Nanobody design against an ArnR1-like winged helix domain

The target is an ArnR1-like winged helix-turn-helix domain-containing protein from metagenomes, and the sequence here may be just one domain of it.

Target sequence: MPLRDGAAIRRERLQMIVEIVRREPGIRVGKIRILMAMRTGLTKKRVSEYVKELLEGGLLLVDEVGHFKVV

Starting nanobody: QVQLVESGGSLVQPGGSLRLSCAASGRTFDIYYMGWFRQAPGKEREFVAAINFAIDITNYADSAKGRFTLSRDNTKNTVYLQMNSLKPDDTAVYYCAALVDDGNPRDVDLYQYWGQGTQVTVSS

Predicted structure:
Amino acid sequence: MPLRDGAAIRRERLQMIVEIVRREPGIRVGKIRILMAMRTGLTKKRVSEYVKELLEGGLLLVDEVGHFKVV
Amino acid sequence: QVQLVESGGSLVQPGGSLRLSCAASGRTFDIYYMGWFRQAPGKEREFVAAINFAIDITNYADSAKGRFTLSRDNTKNTVYLQMNSLKPDDTAVYYCAALVDDGNPRDVDLYQYWGQGTQVTVSS
Repeated sequence: MPLRDGAAIRRERLQMIVEIVRREPGIRVGKIRILMAMRTGLTKKRVSEYVKELLEGGLLLVDEVGHFKVV
Repeated sequence: QVQLVESGGSLVQPGGSLRLSCAASGRTFDIYYMGWFRQAPGKEREFVAAINFAIDITNYADSAKGRFTLSRDNTKNTVYLQMNSLKPDDTAVYYCAALVDDGNPRDVDLYQYWGQGTQVTVSS
């Protein structure tokens, strides 16, 4: 795997999560964590941290029953 | 298995405040939600509030919004329900519950683990 700076890798991971949600509106955090772990090797905890950033940044929303969507 | 232990139920005057605690033990790393349901005499058990342990997002029933605050201790599997501006309609047995699958946190039928219940009575 070629060397890349940490900011570029982080942006790529955030973009991957947004695309997962865009392709499956209504997806739950559990499936987001599984798909990201499979594709990136990240731990579920690390994926959750990225998801929290996207929620705080307003790029994702989660509803009262746990379904995600892209803003 | 997950064990839940509630505490904090009491008799309180209208307008008063009360703080409920629920501590989880056992196989707690699989918990997706912890929350509170309540059951008044002659009524069905209803959702009050729950917190998603993966993303720290809290959901409230309409009856709880603005008056109740659910929080958790980051170092423990313990949640707290701070109840302010209590009304007689809040009188119920309050149950702590844990959902170990990623499902709808408002659906009482999905929760696998329950505490014994703690009585909250709001009486003038």

The site spans the target's helical residues Val29 to Arg33 and Ser48 to Leu55, the loop residue Arg28, and the strands and loop from Val62 to Phe68. Numbering runs sequentially along each chain, with no antibody scheme. Every structure and outcome here is predicted, and none is measured.

Each mutant makes its swaps in the template, the best nanobody so far.

1. Problem: What happens on swapping Tyr32 to His in CDR1 and Asp102 to Asn in CDR3? Solution: Predicted affinity is far lower. In the template, both residues touch target Gly30, while Asp102 also contacts target Arg28 and hydrogen bonds to the backbone of Val29 and Gly30. The mutant cannot be placed reliably, and either swap could be responsible.

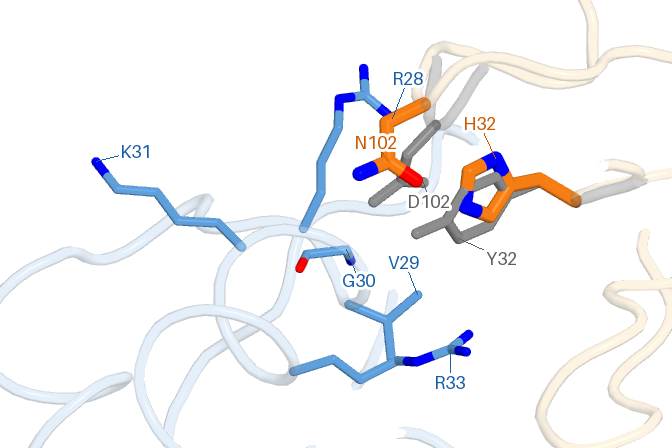
Asp102 to Asn and Tyr32 to His, overlaid on the template's pose, with old side chains gray, new ones orange and target residues, including Arg28 and Gly30, blue. Dashes in these pictures mark polar contacts in a single prediction; the text follows the consensus of the predictions, so the two can differ.

2. Problem: How about Ile57 to Val in CDR2 with Gly103 to Thr in CDR3? Solution: This is a better predicted binder and becomes the template. Val57 keeps target Val62 but lets go of Leu55, and Thr103 retains glycine's backbone hydrogen bond to target Arg28. Two hydrogen bonds disappear elsewhere, so the contacts do not explain the gain.

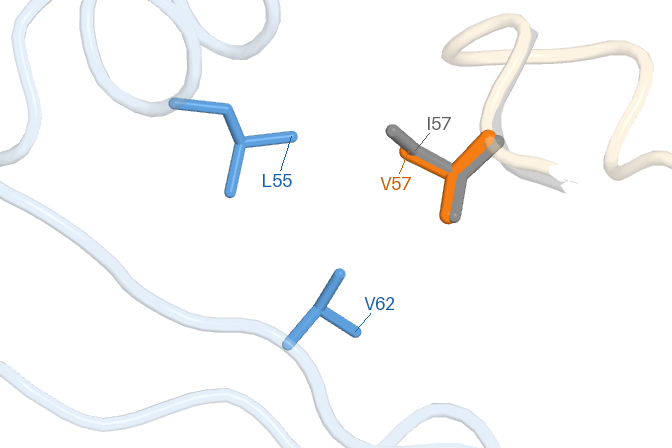
Ile57 to Val beside target Leu55 and Val62.

3. Problem: What does Tyr32 to Ser do? Solution: Predicted affinity is about unchanged, and the template stays. Serine gives up the ring's contact with target Gly30, which suggests that this contact is worth little alone.

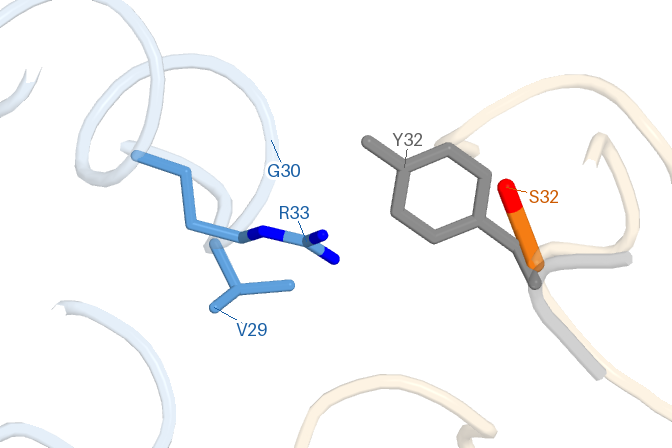
Tyr32 to Ser near target Val29, Gly30 and Arg33.

4. Problem: What comes of Asp109 to Asn in CDR3? Solution: The swap is computed to be favorable and is carried forward. Neither residue makes lasting contact with the target. Removing a negative charge might influence the loop's shape or the overall electrostatics, but the contacts offer no explanation.

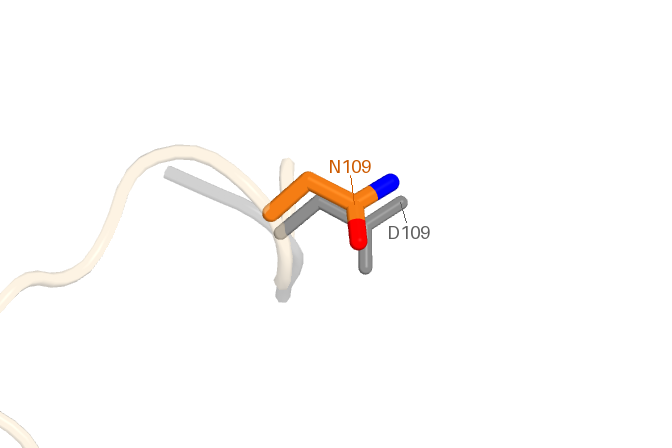
Asp109 to Asn, with no target residue close enough to draw.

5. Problem: How does Arg106 to Tyr in CDR3 fare? Solution: It gives a much poorer predicted binder. Tyrosine still lies against target Glu64 but cannot form arginine's salt bridge, and a second bridge to Glu64, from the binder's framework Lys65, also goes. New contacts elsewhere, including a bridge from binder Asp102 to target Arg28, apparently fail to compensate.

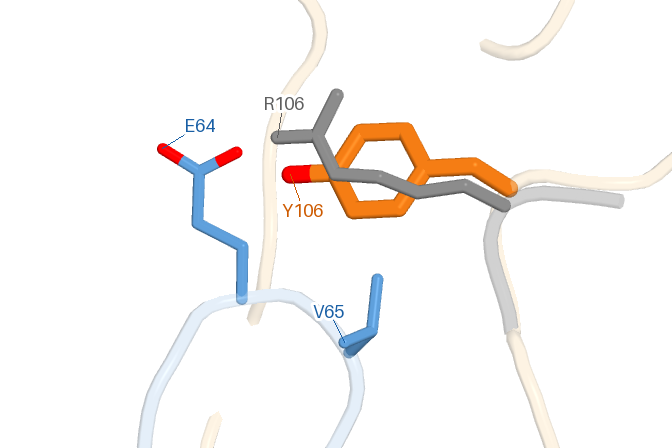
Arg106 to Tyr beside target Glu64 and Val65.

6. Problem: What is the effect of Val57 to Thr? Solution: Predicted affinity is lower. Valine rests on target Val62, whereas threonine only grazes Val62 and Leu55. The two side chains are similar in shape, so the likely cost is placing a hydroxyl against a hydrophobic surface.

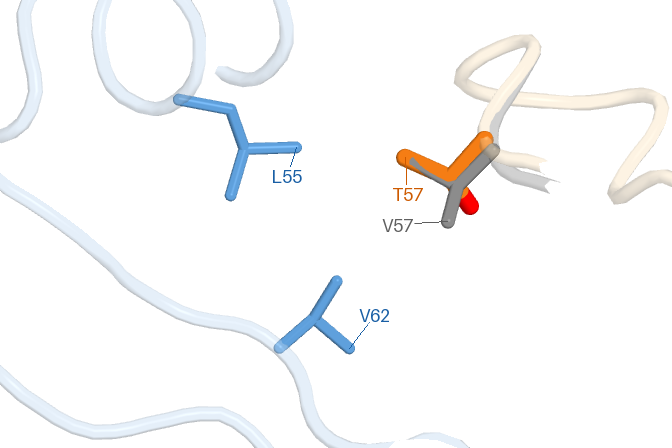
Val57 to Thr next to target Leu55 and Val62.

7. Problem: What follows from Asp56 to Gln in CDR2 with Arg106 to Lys? Solution: The pair is computed to be unfavorable. Lys106 preserves the salt bridge to target Glu64, but neutral Gln56 loses the one to target Lys52. Binder Ala54 also loses its backbone hydrogen bond to target Ser48. The missing charge pair is a plausible cause, though neither swap is tested alone.

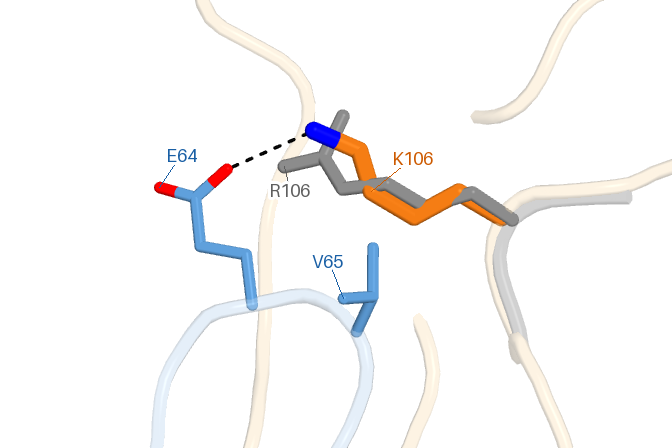
Arg106 to Lys beside target Glu64 and Val65.

8. Problem: What about Asn52 to Phe in CDR2 and Asn104 to Ile in CDR3? Solution: Predicted affinity is much lower. In the template, binder Asn52 just brushes target Val29, and Asn104 leans on target Val65. No dependable arrangement emerges for the mutant. The large ring may crowd the interface, but its effect cannot be separated from the isoleucine's.

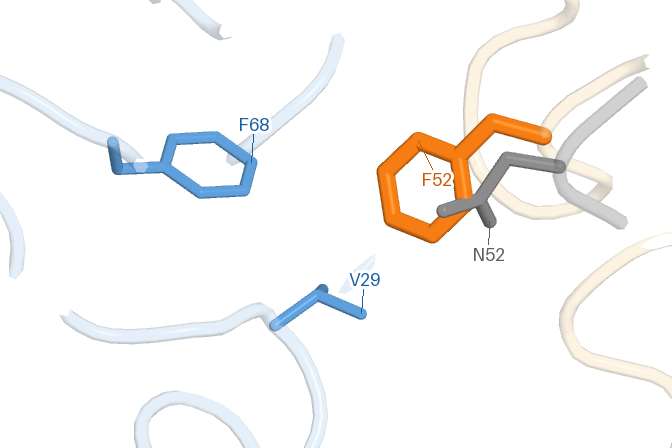
Asn52 to Phe near target Val29 and Phe68.

9. Problem: How does CDR2 respond to Ala54 to Val and Ile55 to Ser? Solution: The result is a far poorer predicted binder. Binder Ile55 nestles among target Val51, Lys52, Leu55 and Phe68, while serine merely skims Leu55 and Val62. Val54 touches target Val29, Ser48 and Val51, but binder Val57, Lys65 and Thr103 all lose interactions. Vacating the largely hydrophobic patch probably contributes, as may the added bulk at position 54.

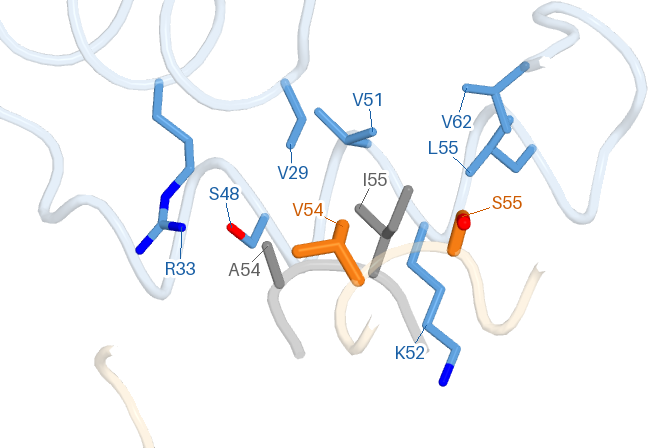
Ala54 to Val and Ile55 to Ser among target residues including Val29, Val51 and Leu55.

10. Problem: Where do Asn104 to Val and Pro105 to Tyr lead? Solution: Together they are computed to be strongly unfavorable. Both original CDR3 residues sit against target Val65. In the mutant, Val104 hardly reaches target Arg28, and Tyr105 hydrogen bonds to the backbone of target Glu64. The nanobody shifts and loses packing on target Val62 and Glu64, suggesting that this stretch helps seat it.

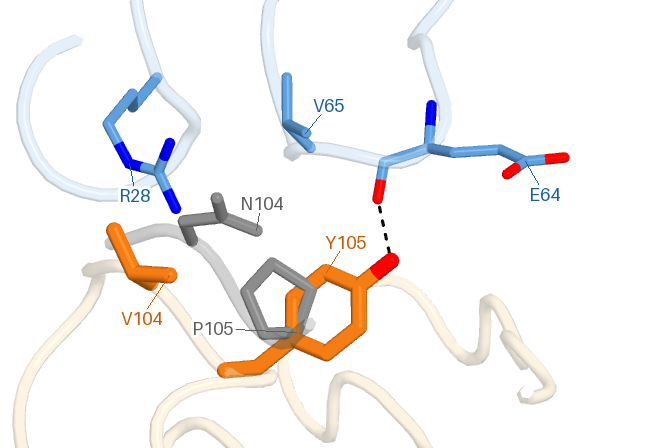
Pro105 to Tyr and Asn104 to Val with target Arg28, Glu64 and Val65.

11. Problem: What do Tyr32 to Leu and Val57 to Ala do together? Solution: They make a much poorer predicted binder. Leu32 loses touch with target Gly30, Ala57 scarcely meets target Val62, and binder Ala54 loses contacts with target Val29 and Ser48. Since serine is tolerated at position 32, the shortened side chain at 57 is the likelier cause, though this is not isolated.

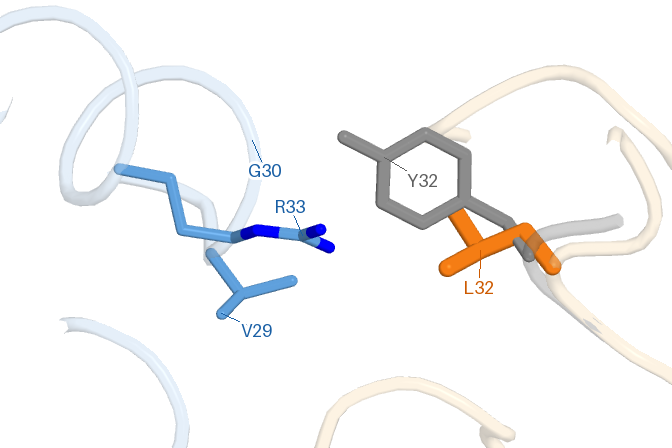
Tyr32 to Leu near target Val29, Gly30 and Arg33.

12. Problem: What happens with Phe29 to Ser and Tyr32 to Trp, both in CDR1? Solution: Predicted affinity is higher, and both swaps enter the template. Tyrosine touches only target Gly30, but tryptophan's broader ring also covers Val29 and Arg33, while binder Ala54 gives up its contact with Val29. Binder position 29 has no stable contact before or after. The wider packing may explain the gain, but an indirect effect of Ser29 remains possible.

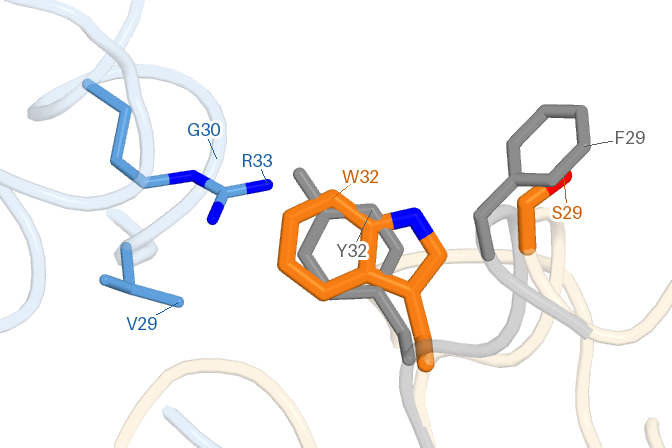
Tyr32 to Trp and Phe29 to Ser with target Val29, Gly30 and Arg33.

13. Problem: How do Trp32 to Tyr and Asp102 to Phe fare? Solution: The combination is computed to be very unfavorable. It removes the tryptophan ring along with the aspartate that touches target Arg28 and hydrogen bonds to the Gly30 backbone, and no reliable complex is found. Earlier templates dock with Tyr32, so suspicion falls mainly on position 102.

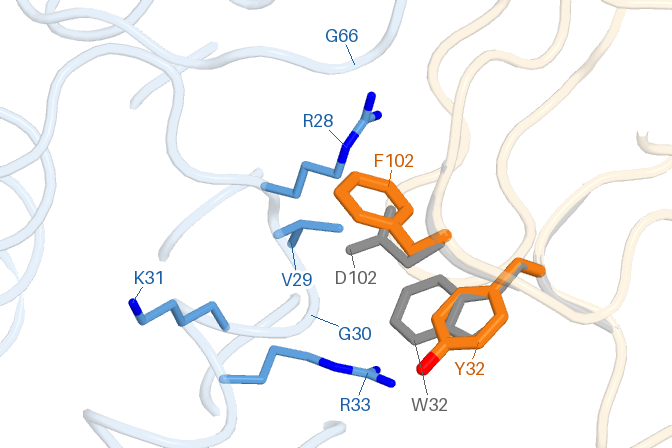
Asp102 to Phe and Trp32 to Tyr, overlaid on the template's pose near target Arg28, Gly30 and Arg33.

14. Problem: What does Pro105 to Gly change? Solution: The mutant is a poorer predicted binder. Proline's contact with target Val65 disappears, although binder Ile55 picks up target Val29. Glycine has no side chain to offer and may also leave CDR3 more flexible.

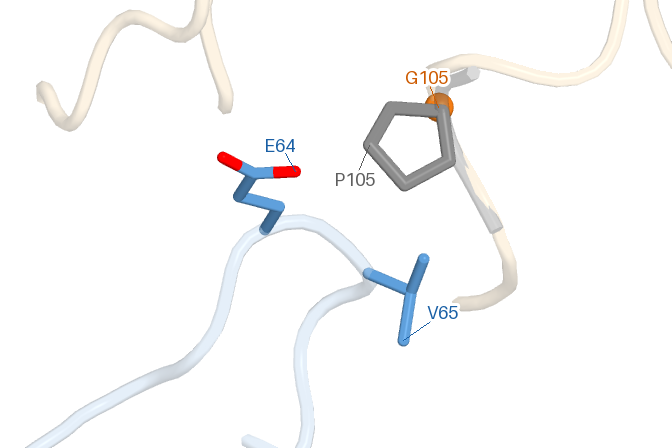
Pro105 to Gly beside target Glu64 and Val65.

15. Problem: What is the outcome of Asp102 to Leu? Solution: Predicted affinity is far lower. This swap alone leaves the nanobody without a trustworthy placement. Leucine is roughly aspartate's shape, but its side chain cannot hydrogen bond to the backbone of target Gly30. The mutants carrying Asn or Phe here fare similarly, suggesting that the charged carboxylate matters beside this backbone and the target's positive Arg28.

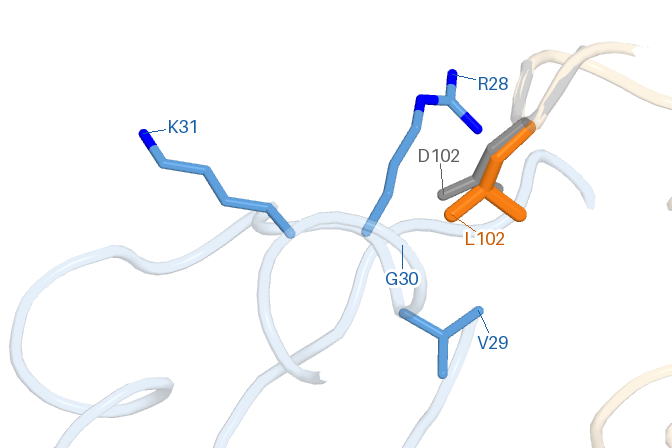
Asp102 to Leu, overlaid on the template's pose near target Arg28 through Lys31.

16. Problem: What results from Pro105 to Leu and Arg106 to Leu? Solution: The swaps are computed to be highly unfavorable. Both leucines touch target Val65, but arginine's packing and salt bridge with target Glu64 are gone. As with Tyr106, nonpolar contact seems a poor substitute for the charge pair, and losing proline's stiffness may add to the cost.

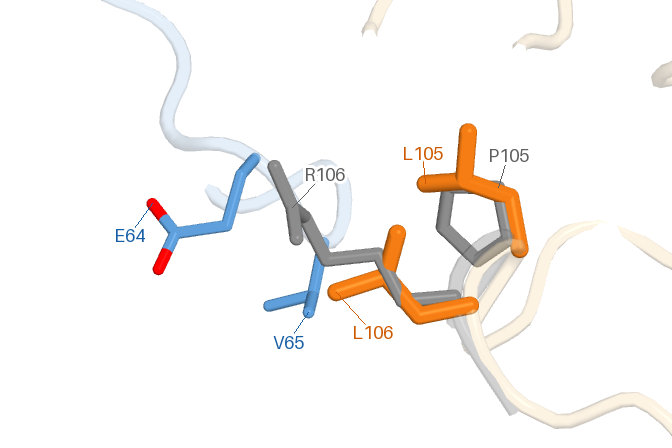
Pro105 to Leu and Arg106 to Leu beside target Glu64 and Val65.

17. Problem: How about Ile55 to Thr with Asn59 to Phe in CDR2? Solution: This is a much poorer predicted binder. Thr55 touches target Val29 in place of Val51, Lys52, Leu55 and Phe68, and binder Ala54 loses its hydrogen bond to target Ser48. Phe59 keeps target Glu64 and adds Gly66. The loss resembles that with Ser55, pointing to a need for hydrophobic bulk, although both mutants carry a second swap.

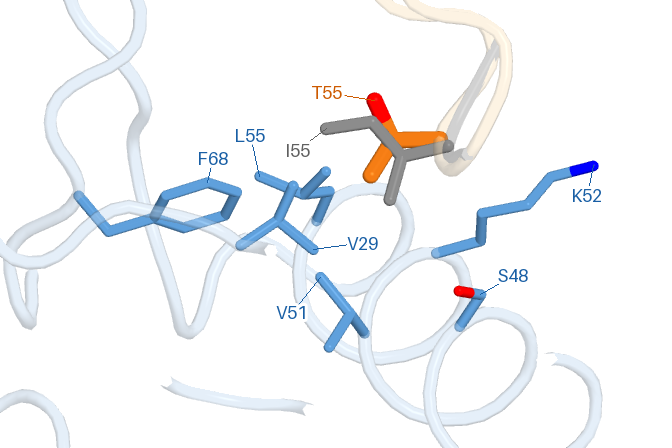
Ile55 to Thr among target residues including Val29, Val51, Leu55 and Phe68.

The best design is mutant 12, which carries Phe29 to Ser, Tyr32 to Trp, Ile57 to Val, Gly103 to Thr and Asp109 to Asn. It is a far better predicted binder than the starting nanobody, and its interface is modelled with confidence.

Final sequence: QVQLVESGGSLVQPGGSLRLSCAASGRTSDIWYMGWFRQAPGKEREFVAAINFAIDVTNYADSAKGRFTLSRDNTKNTVYLQMNSLKPDDTAVYYCAALVDDTNPRDVNLYQYWGQGTQVTVSS

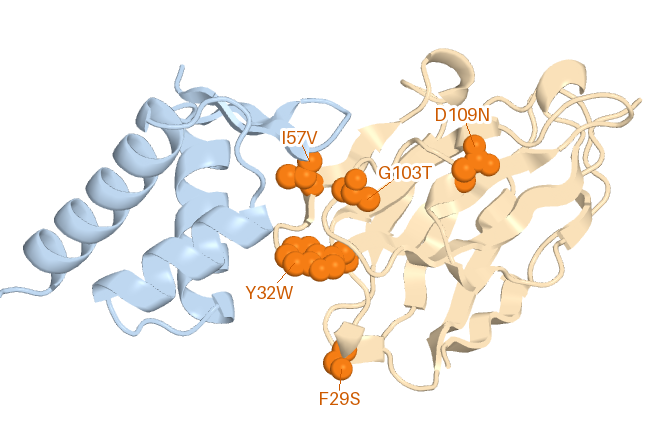
The whole final complex, with the target pale blue, the binder pale orange and side chains that differ from the start as orange spheres.

So what does this target want from a binder? The predictions favor hydrophobic side chains in CDR2, with Ile55 against target Val51, Lys52, Leu55 and Phe68, and Val57 against target Val62. In CDR1 they favor the broad Trp32 ring over target Val29, Gly30 and Arg33, tested only alongside Ser29. In CDR3, Asn104 and Pro105 cover target Val65, and neutral Asn109 is preferred to aspartate despite making no lasting contact.

They also favor well-placed charges: binder Asp102 at the backbone of target Gly30, Asp56 opposite target Lys52, and positive side chains at binder positions 106 and 65 opposite target Glu64. The clearest things to avoid are replacing Asp102, removing the charge at 106, and putting threonine at 57 or glycine at 105. Paired swaps also argue against small polar residues at 55 and, less directly, against a neutral residue at 56 or a bulky ring at 52.